The target was ribonuclease VapC from Chloroflexota: MKLVVDSGFLFALFNLRDPWHRNAEEFVAQNTETLFVPNVVLPEVCYLITRDFGHRGIETFLDYFAQLDAQFAPLEFSDLQRVRQVLSTYADAELDIVDCCIIAIAERLDIKHIATFDRRDFSLVRPRHGEFLELLP

The starting design was an 80-residue minibinder: MKKRKVKVFIHGFRNEDYEIAIIFVDGKRYLEITDKDGNSVIVELTDEEVDKADEILDELIKDKDGEFIANVYTIEIPED

This is the structural model for those sequences.
């Protein structure tokens, strides 16, 4: 199973102080699927790390991330048209730009599973590659 | 002999005198305390003890008189 992660999931996995930390850890430990990390989530995760651990926390995170055995899912220039459409379609849900990028990337890669703790926002989405996104854990 | 892959998650705190970590592997959590000479004690934690260990680590990390630890890696263990 292939899985795209959002910022909140990745931060929760790294940060033992996150209320969802153990849930994220247990999910990854029980599942041998490949984690696809959109490069667009990294600035948001690094902001959160700096807030909670200071600037030096970034070094620890990068070492952790390198050992996580995850793969980048880069935003492509060709995704931007879809990102704009998603932003407009779901304006009332107030999806931010990173969420819209995650959806476009998941569609392009034909990945239907999203690792997130933000079920409300993603559950409203009707992706082009299926009837709904499957939200995990 | 068959083996299976499992991830080991380590989160903790280290200073000049000791290292303390919670280790999550194969569905179980352990507390490891290591002194500066490399002597270690490892104890499996109950769910209630995990909550207490998390609180202790949170306080140590907030005080910032050392380094927090976060690490993950994969090992092979014998199949049950």
């Amino acid at each position: 199973m292939k899985l795209v992660v959002d910022s909140g999931f990745l931060f929760a996995l790294f940060n033992l102080r996150d209320p969802w930390h153990r849930n994220a850890e247990e999910f990854v430990a029980q599942n041998t699927e490949t984690l696809f990390v959109p490069n667009v989530v990294l600035p948001e995760v690094c902001y959160l790390i700096t807030r909670d651990f200071g600037h030096r926390g970034i070094e620890t995170f990068l070492d952790y991330f390198a050992q996580l055995d995850a793969q980048f899912a880069p935003l492509e220039f060709s995704d931007l048209q879809r990102v704009r459409q998603v932003l407009s379609t779901y304006a009332d849900a107030e999806l931010d730009i990173v969420d819209c990028c995650i959806i476009a990337i998941a569609e392009r890669l034909d990945i239907k599973h999203i690792a997130t703790f933000d079920r409300r926002d993603f559950s409203l989405v009707r992706p082009r590659h299926g009837e709904f996104l499957e939200l995990l854990p | 002999m068959k083996k299976r892959k499992v991830k080991v998650f380590i989160h903790g705190f280290r200073n000049e005198d000791y290292e303390i970590a919670i280790i999550f592997v194969d569905g179980k959590r352990y507390l490891e305390i290591t002194d500066k000479d490399g002597n270690s004690v490892i104890v499996e934690l109950t769910d209630e003890e995990v909550d207490k260990a998390d609180e202790i680590l949170d306080e140590l990390i907030k005080d910032k008189d050392g380094e927090f630890i976060a690490n993950v890696y994969t090992i092979e263990i014998p199949e049950d």

The site was mostly helical. Target F14, L16, F53 and Y64 offered a hydrophobic surface, bordered by charged R17, R22, E25 and E26. The binder's sheet laid F9 and F24 against the target helix carrying E25 and A29, while its fifth strand set F68, A70 and V72 along the region around target F14 and Y64. Aspartates on the binder's helix paired with the two target arginines.

Nothing was measured: all structures and effects on binding came from a model. Each mutant was built on and compared with the baseline, the best design up to that point.

## Mutant 1: A70Y

A70Y decreased predicted affinity and was dropped. The alanine, in the binder's fifth strand, had rested against target F14 and Y64. With tyrosine there, the model could not place the binder reliably, suggesting too little room for a ring.

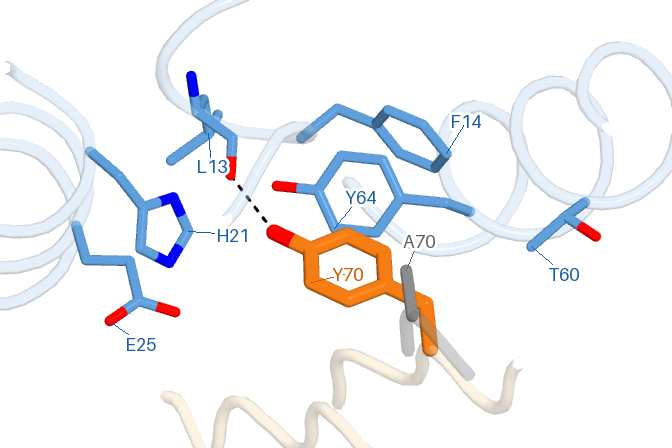
A70Y near target L13, F14, H21, E25, T60 and Y64, with the old side chain gray, the new one orange and target residues blue. Dashes in these pictures mark polar contacts in a single prediction; the text counts only contacts that most of the models share.

## Mutant 2: D58Y

D58Y was predicted to stabilize the complex and became the baseline. The aspartate, on the binder's helix, had formed a salt bridge with target R17. Tyrosine still lay against R17, but also reached target D52 and F53 and hydrogen-bonded to the D52 backbone. Elsewhere, the fifth strand gained hydrogen bonds to target T60 and Q67, although binder D54 lost its salt bridge to target R22. A broad ring with a polar tip probably suited this mixed surface better than a short acid.

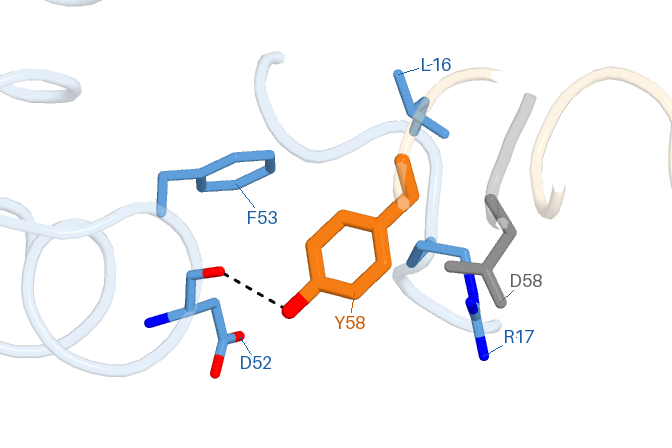
D58Y with target L16, R17, D52 and F53.

## Mutant 3: K52I

K52I left predicted affinity about the same and was not kept. Neither side chain at this helix position made lasting contact with the target. A new salt bridge between binder E55 and target R17 brought no evident benefit.

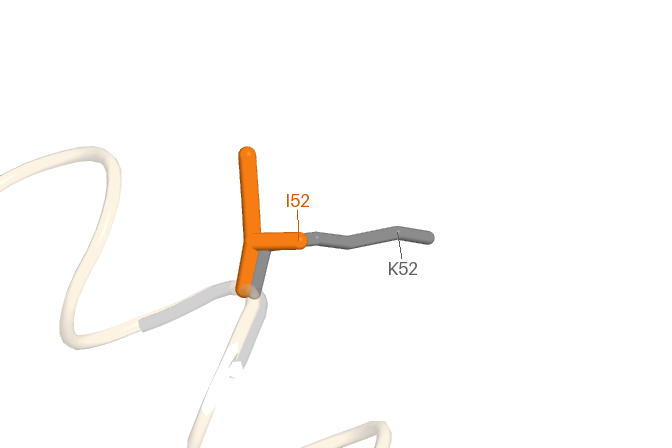
K52I, with no target residue close enough to draw.

## Mutant 4: A70I/N71E/V72W

With A70I/N71E/V72W, the design was far less likely to bind, by the model, and the baseline stood. In the fifth strand, A70 had met target F14 and Y64, N71 had hydrogen-bonded to target Q67, and V72 had nestled among target Y64, Q67 and L68. The mutant had no dependable bound arrangement. Crowding was a plausible cause, but no single swap could be blamed.

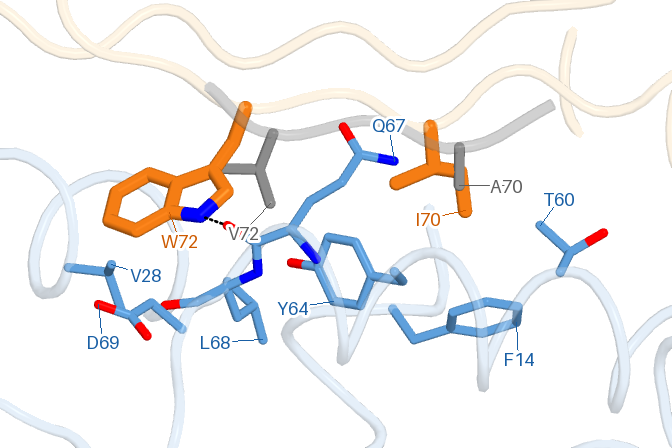
V72W and A70I with target F14, V28, T60, Y64, Q67, L68 and D69.

## Mutant 5: D17N/L57I/A70G

The modelled interaction became much weaker with D17N/L57I/A70G, which was discarded. Binder position 17 lay in a loop outside the interface. On the helix, I57 only grazed target L16, where leucine had sat firmly. G70 lost the alanine's contact with target F14 and scarcely reached Y64, while binder H11 lost its hydrogen bond to the F14 backbone. Together, the swaps appeared to loosen the hydrophobic fit.

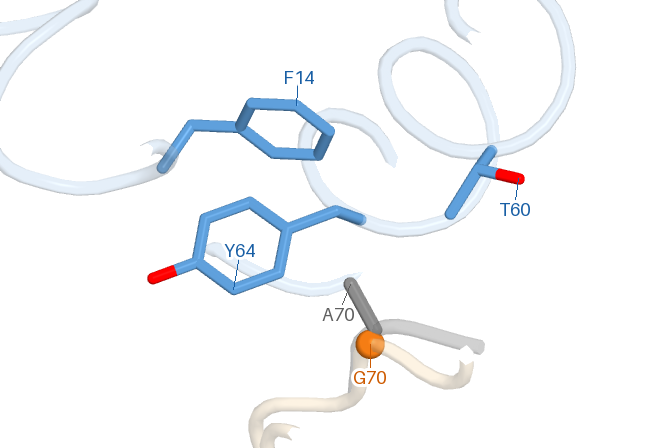
A70G with target F14, T60 and Y64.

## Mutant 6: D51Q/L57M/I69S

D51Q/L57M/I69S made little difference to predicted affinity, so the baseline stayed. Glutamine gave up the helix's salt bridge from position 51 to target R22, methionine preserved the contact with target L16, and position 69 only brushed target T60 before and after. That salt bridge therefore seemed dispensable in this setting.

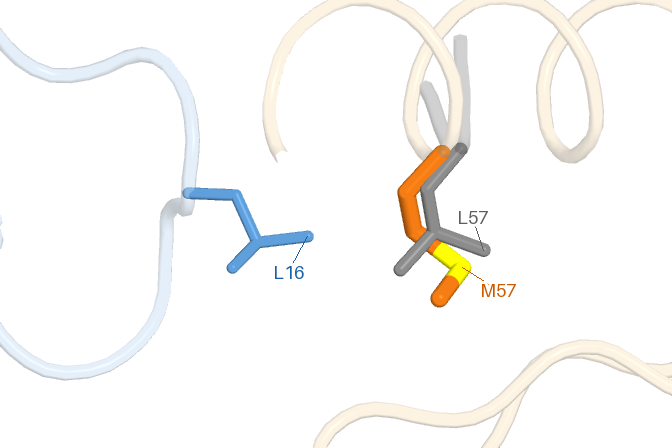
L57M beside target L16.

## Mutant 7: F24V/D51A/I61Y

F24V/D51A/I61Y was predicted to destabilize the complex severely and was rejected. Binder F24, in the second strand, had covered target E25, E26 and A29. On the helix, D51 had paired with target R22, and I61 had lightly touched target L16 and F53. The mutant's placement was uncertain. Losing the F24 ring may have mattered, but the three effects could not be separated.

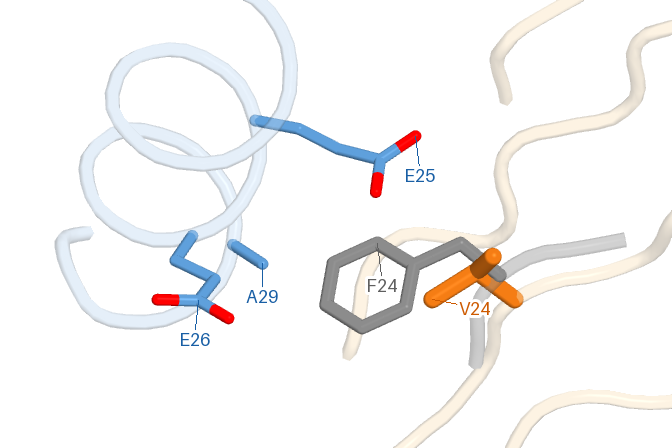
F24V with target E25, E26 and A29.

## Mutant 8: F24D

F24D alone sharply decreased predicted affinity and was not kept. The model found no convincing complex. The swap removed a ring that had lain across target E25, E26 and A29, and put a negative charge where those glutamates had been its neighbours. Lost nonpolar contact, probably compounded by repulsion, would explain the result.

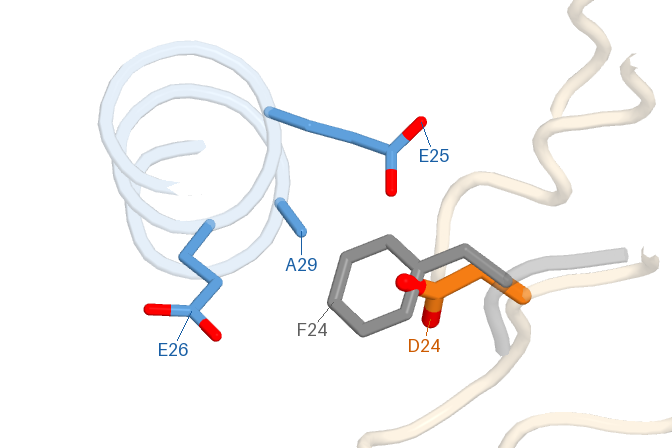
F24D with target E25, E26 and A29.

## Mutant 9: H11F/V50A/D54Y

Predicted affinity increased with H11F/V50A/D54Y, and all three swaps joined D58Y in the baseline. In the first strand, H11 had touched target L16 and hydrogen-bonded to the target F14 backbone. Phenylalanine gave up that bond but fitted among target F14, L16, H21 and Y64.

On the helix, D54 had contacted only target L16, whereas tyrosine also reached target H21 and R22 and hydrogen-bonded to E25. The smaller A50 largely withdrew from R22, and binder D47 came to lie against it. Wider coverage by the two rings was a likely source of the gain, although no swap was tested alone.

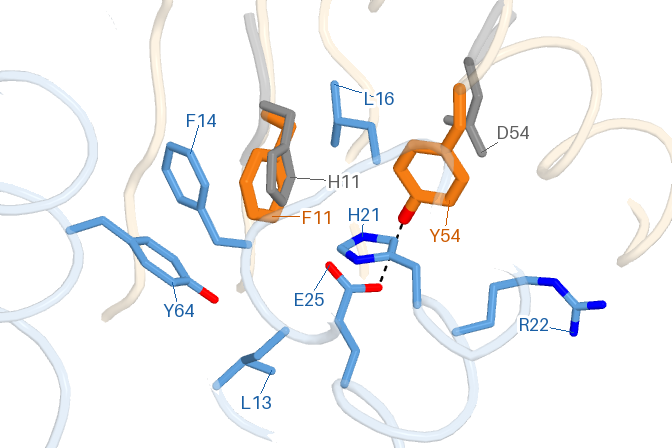
H11F and D54Y with target L13, F14, L16, H21, R22, E25 and Y64.

## Mutant 10: Y54M/A70I/V72A

Y54M/A70I/V72A made binding far less likely, by the model, and was discarded. No reliable complex emerged. Methionine lacked the ring and hydroxyl that Y54 had presented to target L16, H21, R22 and E25. The other swaps enlarged one side chain and shrank another beside target Y64 and Q67, so either part of the interface could have suffered.

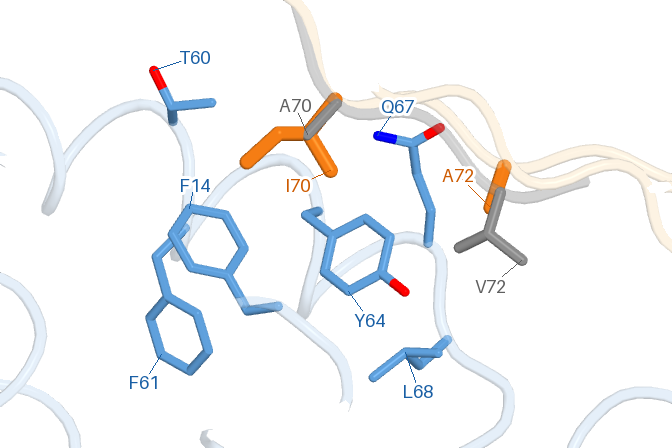
A70I and V72A, laid onto the earlier design's pose, with target F14, T60, F61, Y64, Q67 and L68.

## Mutant 11: R29K/A50E/K62N

R29K/A50E/K62N weakened the modelled interaction, and the baseline held. Binder R29, in the third strand, had formed salt bridges with target E25 and E26 and a hydrogen bond to the target R22 backbone. Of these bonds, lysine kept only the bridge to E25. Binder E50 gained a salt bridge to R22, but binder D47 lost its own, and position 62 stayed peripheral. The new pairing apparently failed to make up for the network that arginine's branched tip had helped support.

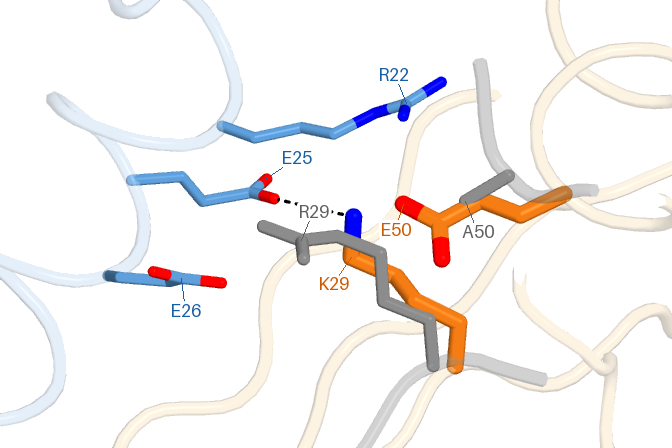
R29K and A50E with target R22, E25 and E26.

## Mutant 12: I22T/D37N/K52I

Predicted affinity held steady with I22T/D37N/K52I, which was not adopted. None of the original residues had a persistent target contact. T22, in the binder's second strand, just reached target L16, and binder Y54 lost its hydrogen bond to target E25 at no apparent cost.

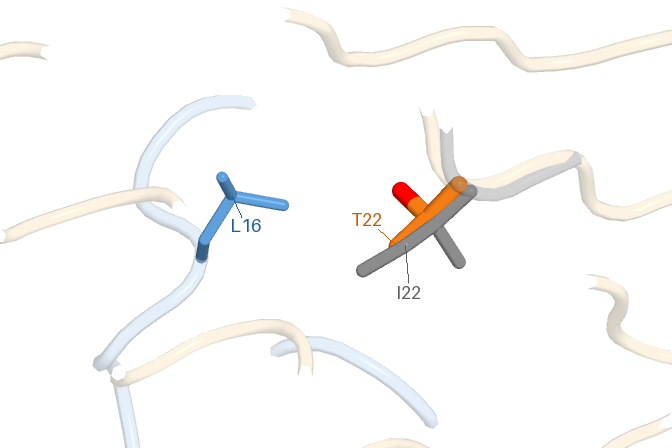
I22T beside target L16.

## Mutant 13: V43I

V43I was predicted neither to stabilize nor to destabilize the complex appreciably, and the baseline remained. This fourth-strand position did not engage the target with either side chain.

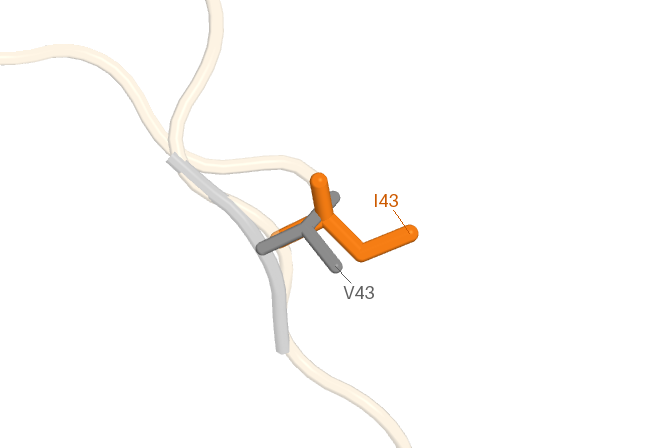
V43I, with no target residue within drawing range.

## Mutant 14: E32Q/V43I/K64E

With E32Q/V43I/K64E, the design was about as likely to bind, by the model, and the swaps were set aside. Binder strand positions 32 and 43 stayed off the interface. Loop residue E64 skimmed target R56, perhaps too loosely for the opposite charges to help.

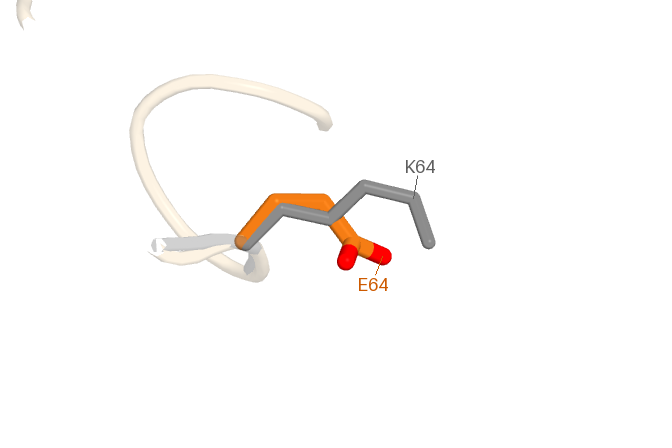
K64E, with no target residue near enough to show.

## Mutant 15: D51Y

D51Y lowered predicted affinity and was dropped. Tyrosine traded the aspartate's salt bridge to target R22 for nonpolar contact with target L16 and R22. Meanwhile, binder R29 lost its salt bridge to target E26. Because glutamine at position 51 had been tolerated in mutant 6, on an earlier baseline, the ring's disturbance of its neighbours seemed a better explanation than lost charge alone.

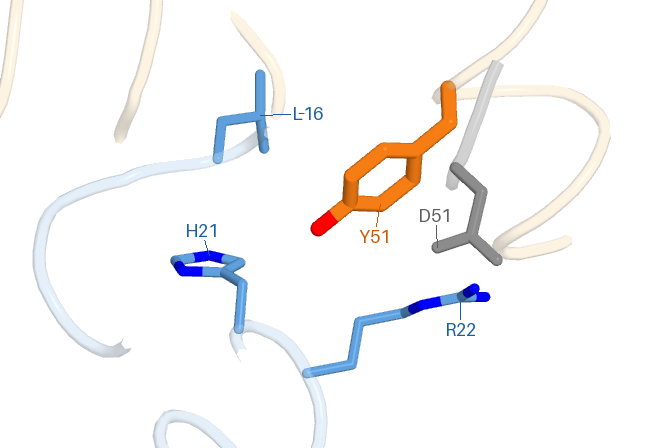
D51Y with target L16, H21 and R22.

## Mutant 16: I22T

On its own, I22T left the modelled interaction essentially unchanged and was not kept. Neither residue held a target contact. The hydrogen bond from binder Y54 to target E25 again disappeared, suggesting that it contributed little.

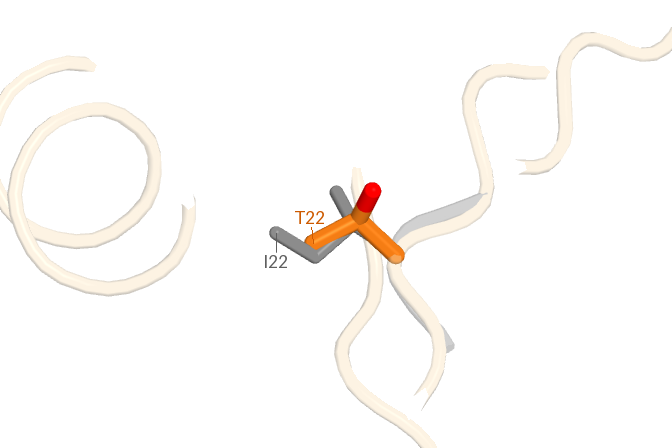
I22T, with no target residue close enough to draw.

## Mutant 17: D47F/D51Q/Y54L

Predicted affinity fell steeply with D47F/D51Q/Y54L, and the baseline was retained. On the binder's helix, D47 and D51 had both formed salt bridges with target R22, while Y54 had lain against target L16, H21 and R22. The model could no longer settle on a bound position. Changing so many partners of R22 together may have undone this part of the interface.

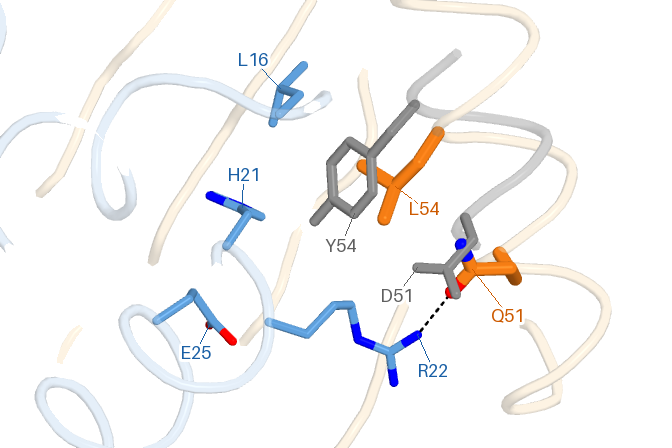
Y54L and D51Q with target L16, H21, R22 and E25.

## Mutant 18: K64E

K64E had no appreciable effect on predicted affinity and was not carried forward. Neither lysine nor glutamate in this binder loop engaged the target consistently, which probably explained why reversing the charge mattered so little.

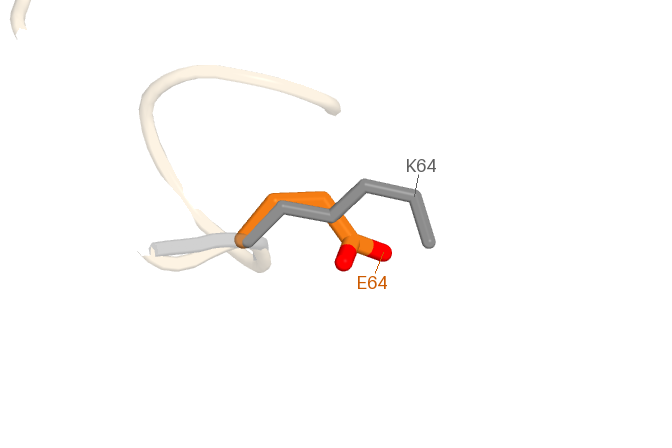
K64E, with no target residue within drawing range.

## The best design and what the target favored

The best design was mutant 9, which carried H11F/V50A/D54Y/D58Y relative to the start. Its predicted affinity was far higher than the starting design's, and its interface was modelled with confidence.

Its sequence was: MKKRKVKVFIFGFRNEDYEIAIIFVDGKRYLEITDKDGNSVIVELTDEEADKAYEILYELIKDKDGEFIANVYTIEIPED

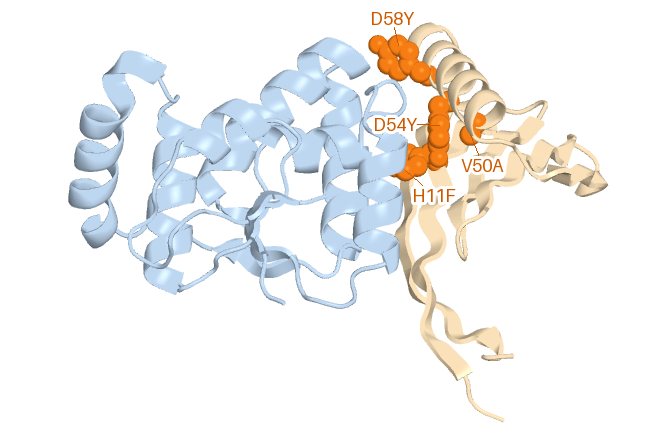
The whole final complex, with the target pale blue, the binder pale orange and side chains that differ from the start as orange spheres.

The predictions favored aromatic side chains at particular places. The clearest gain came from tyrosine at binder position 58, against target R17, D52 and F53. Binder F11 and Y54, introduced together with A50, covered the area around target L16 and H21. Binder F24 was best left as a ring over target E25, E26 and A29. Binder K7, F9, L57 and F68 added further contacts, though of these only L57 was varied.

Beside target Y64 and Q67, the model preferred the binder's small A70, followed by N71 and V72. At the charged edge, it favored binder R29 facing target E25 and E26, with binder D47 and D51 around target R22, although the D51 salt bridge did not appear essential.

The swaps to avoid, by these predictions, were an acid at binder position 24 and a bulky ring at 51 or 70. Every combination that replaced F24, R29, Y54 or A70 also fared worse, while swaps at binder positions 22, 32, 37, 43, 52 and 64 offered no clear gain.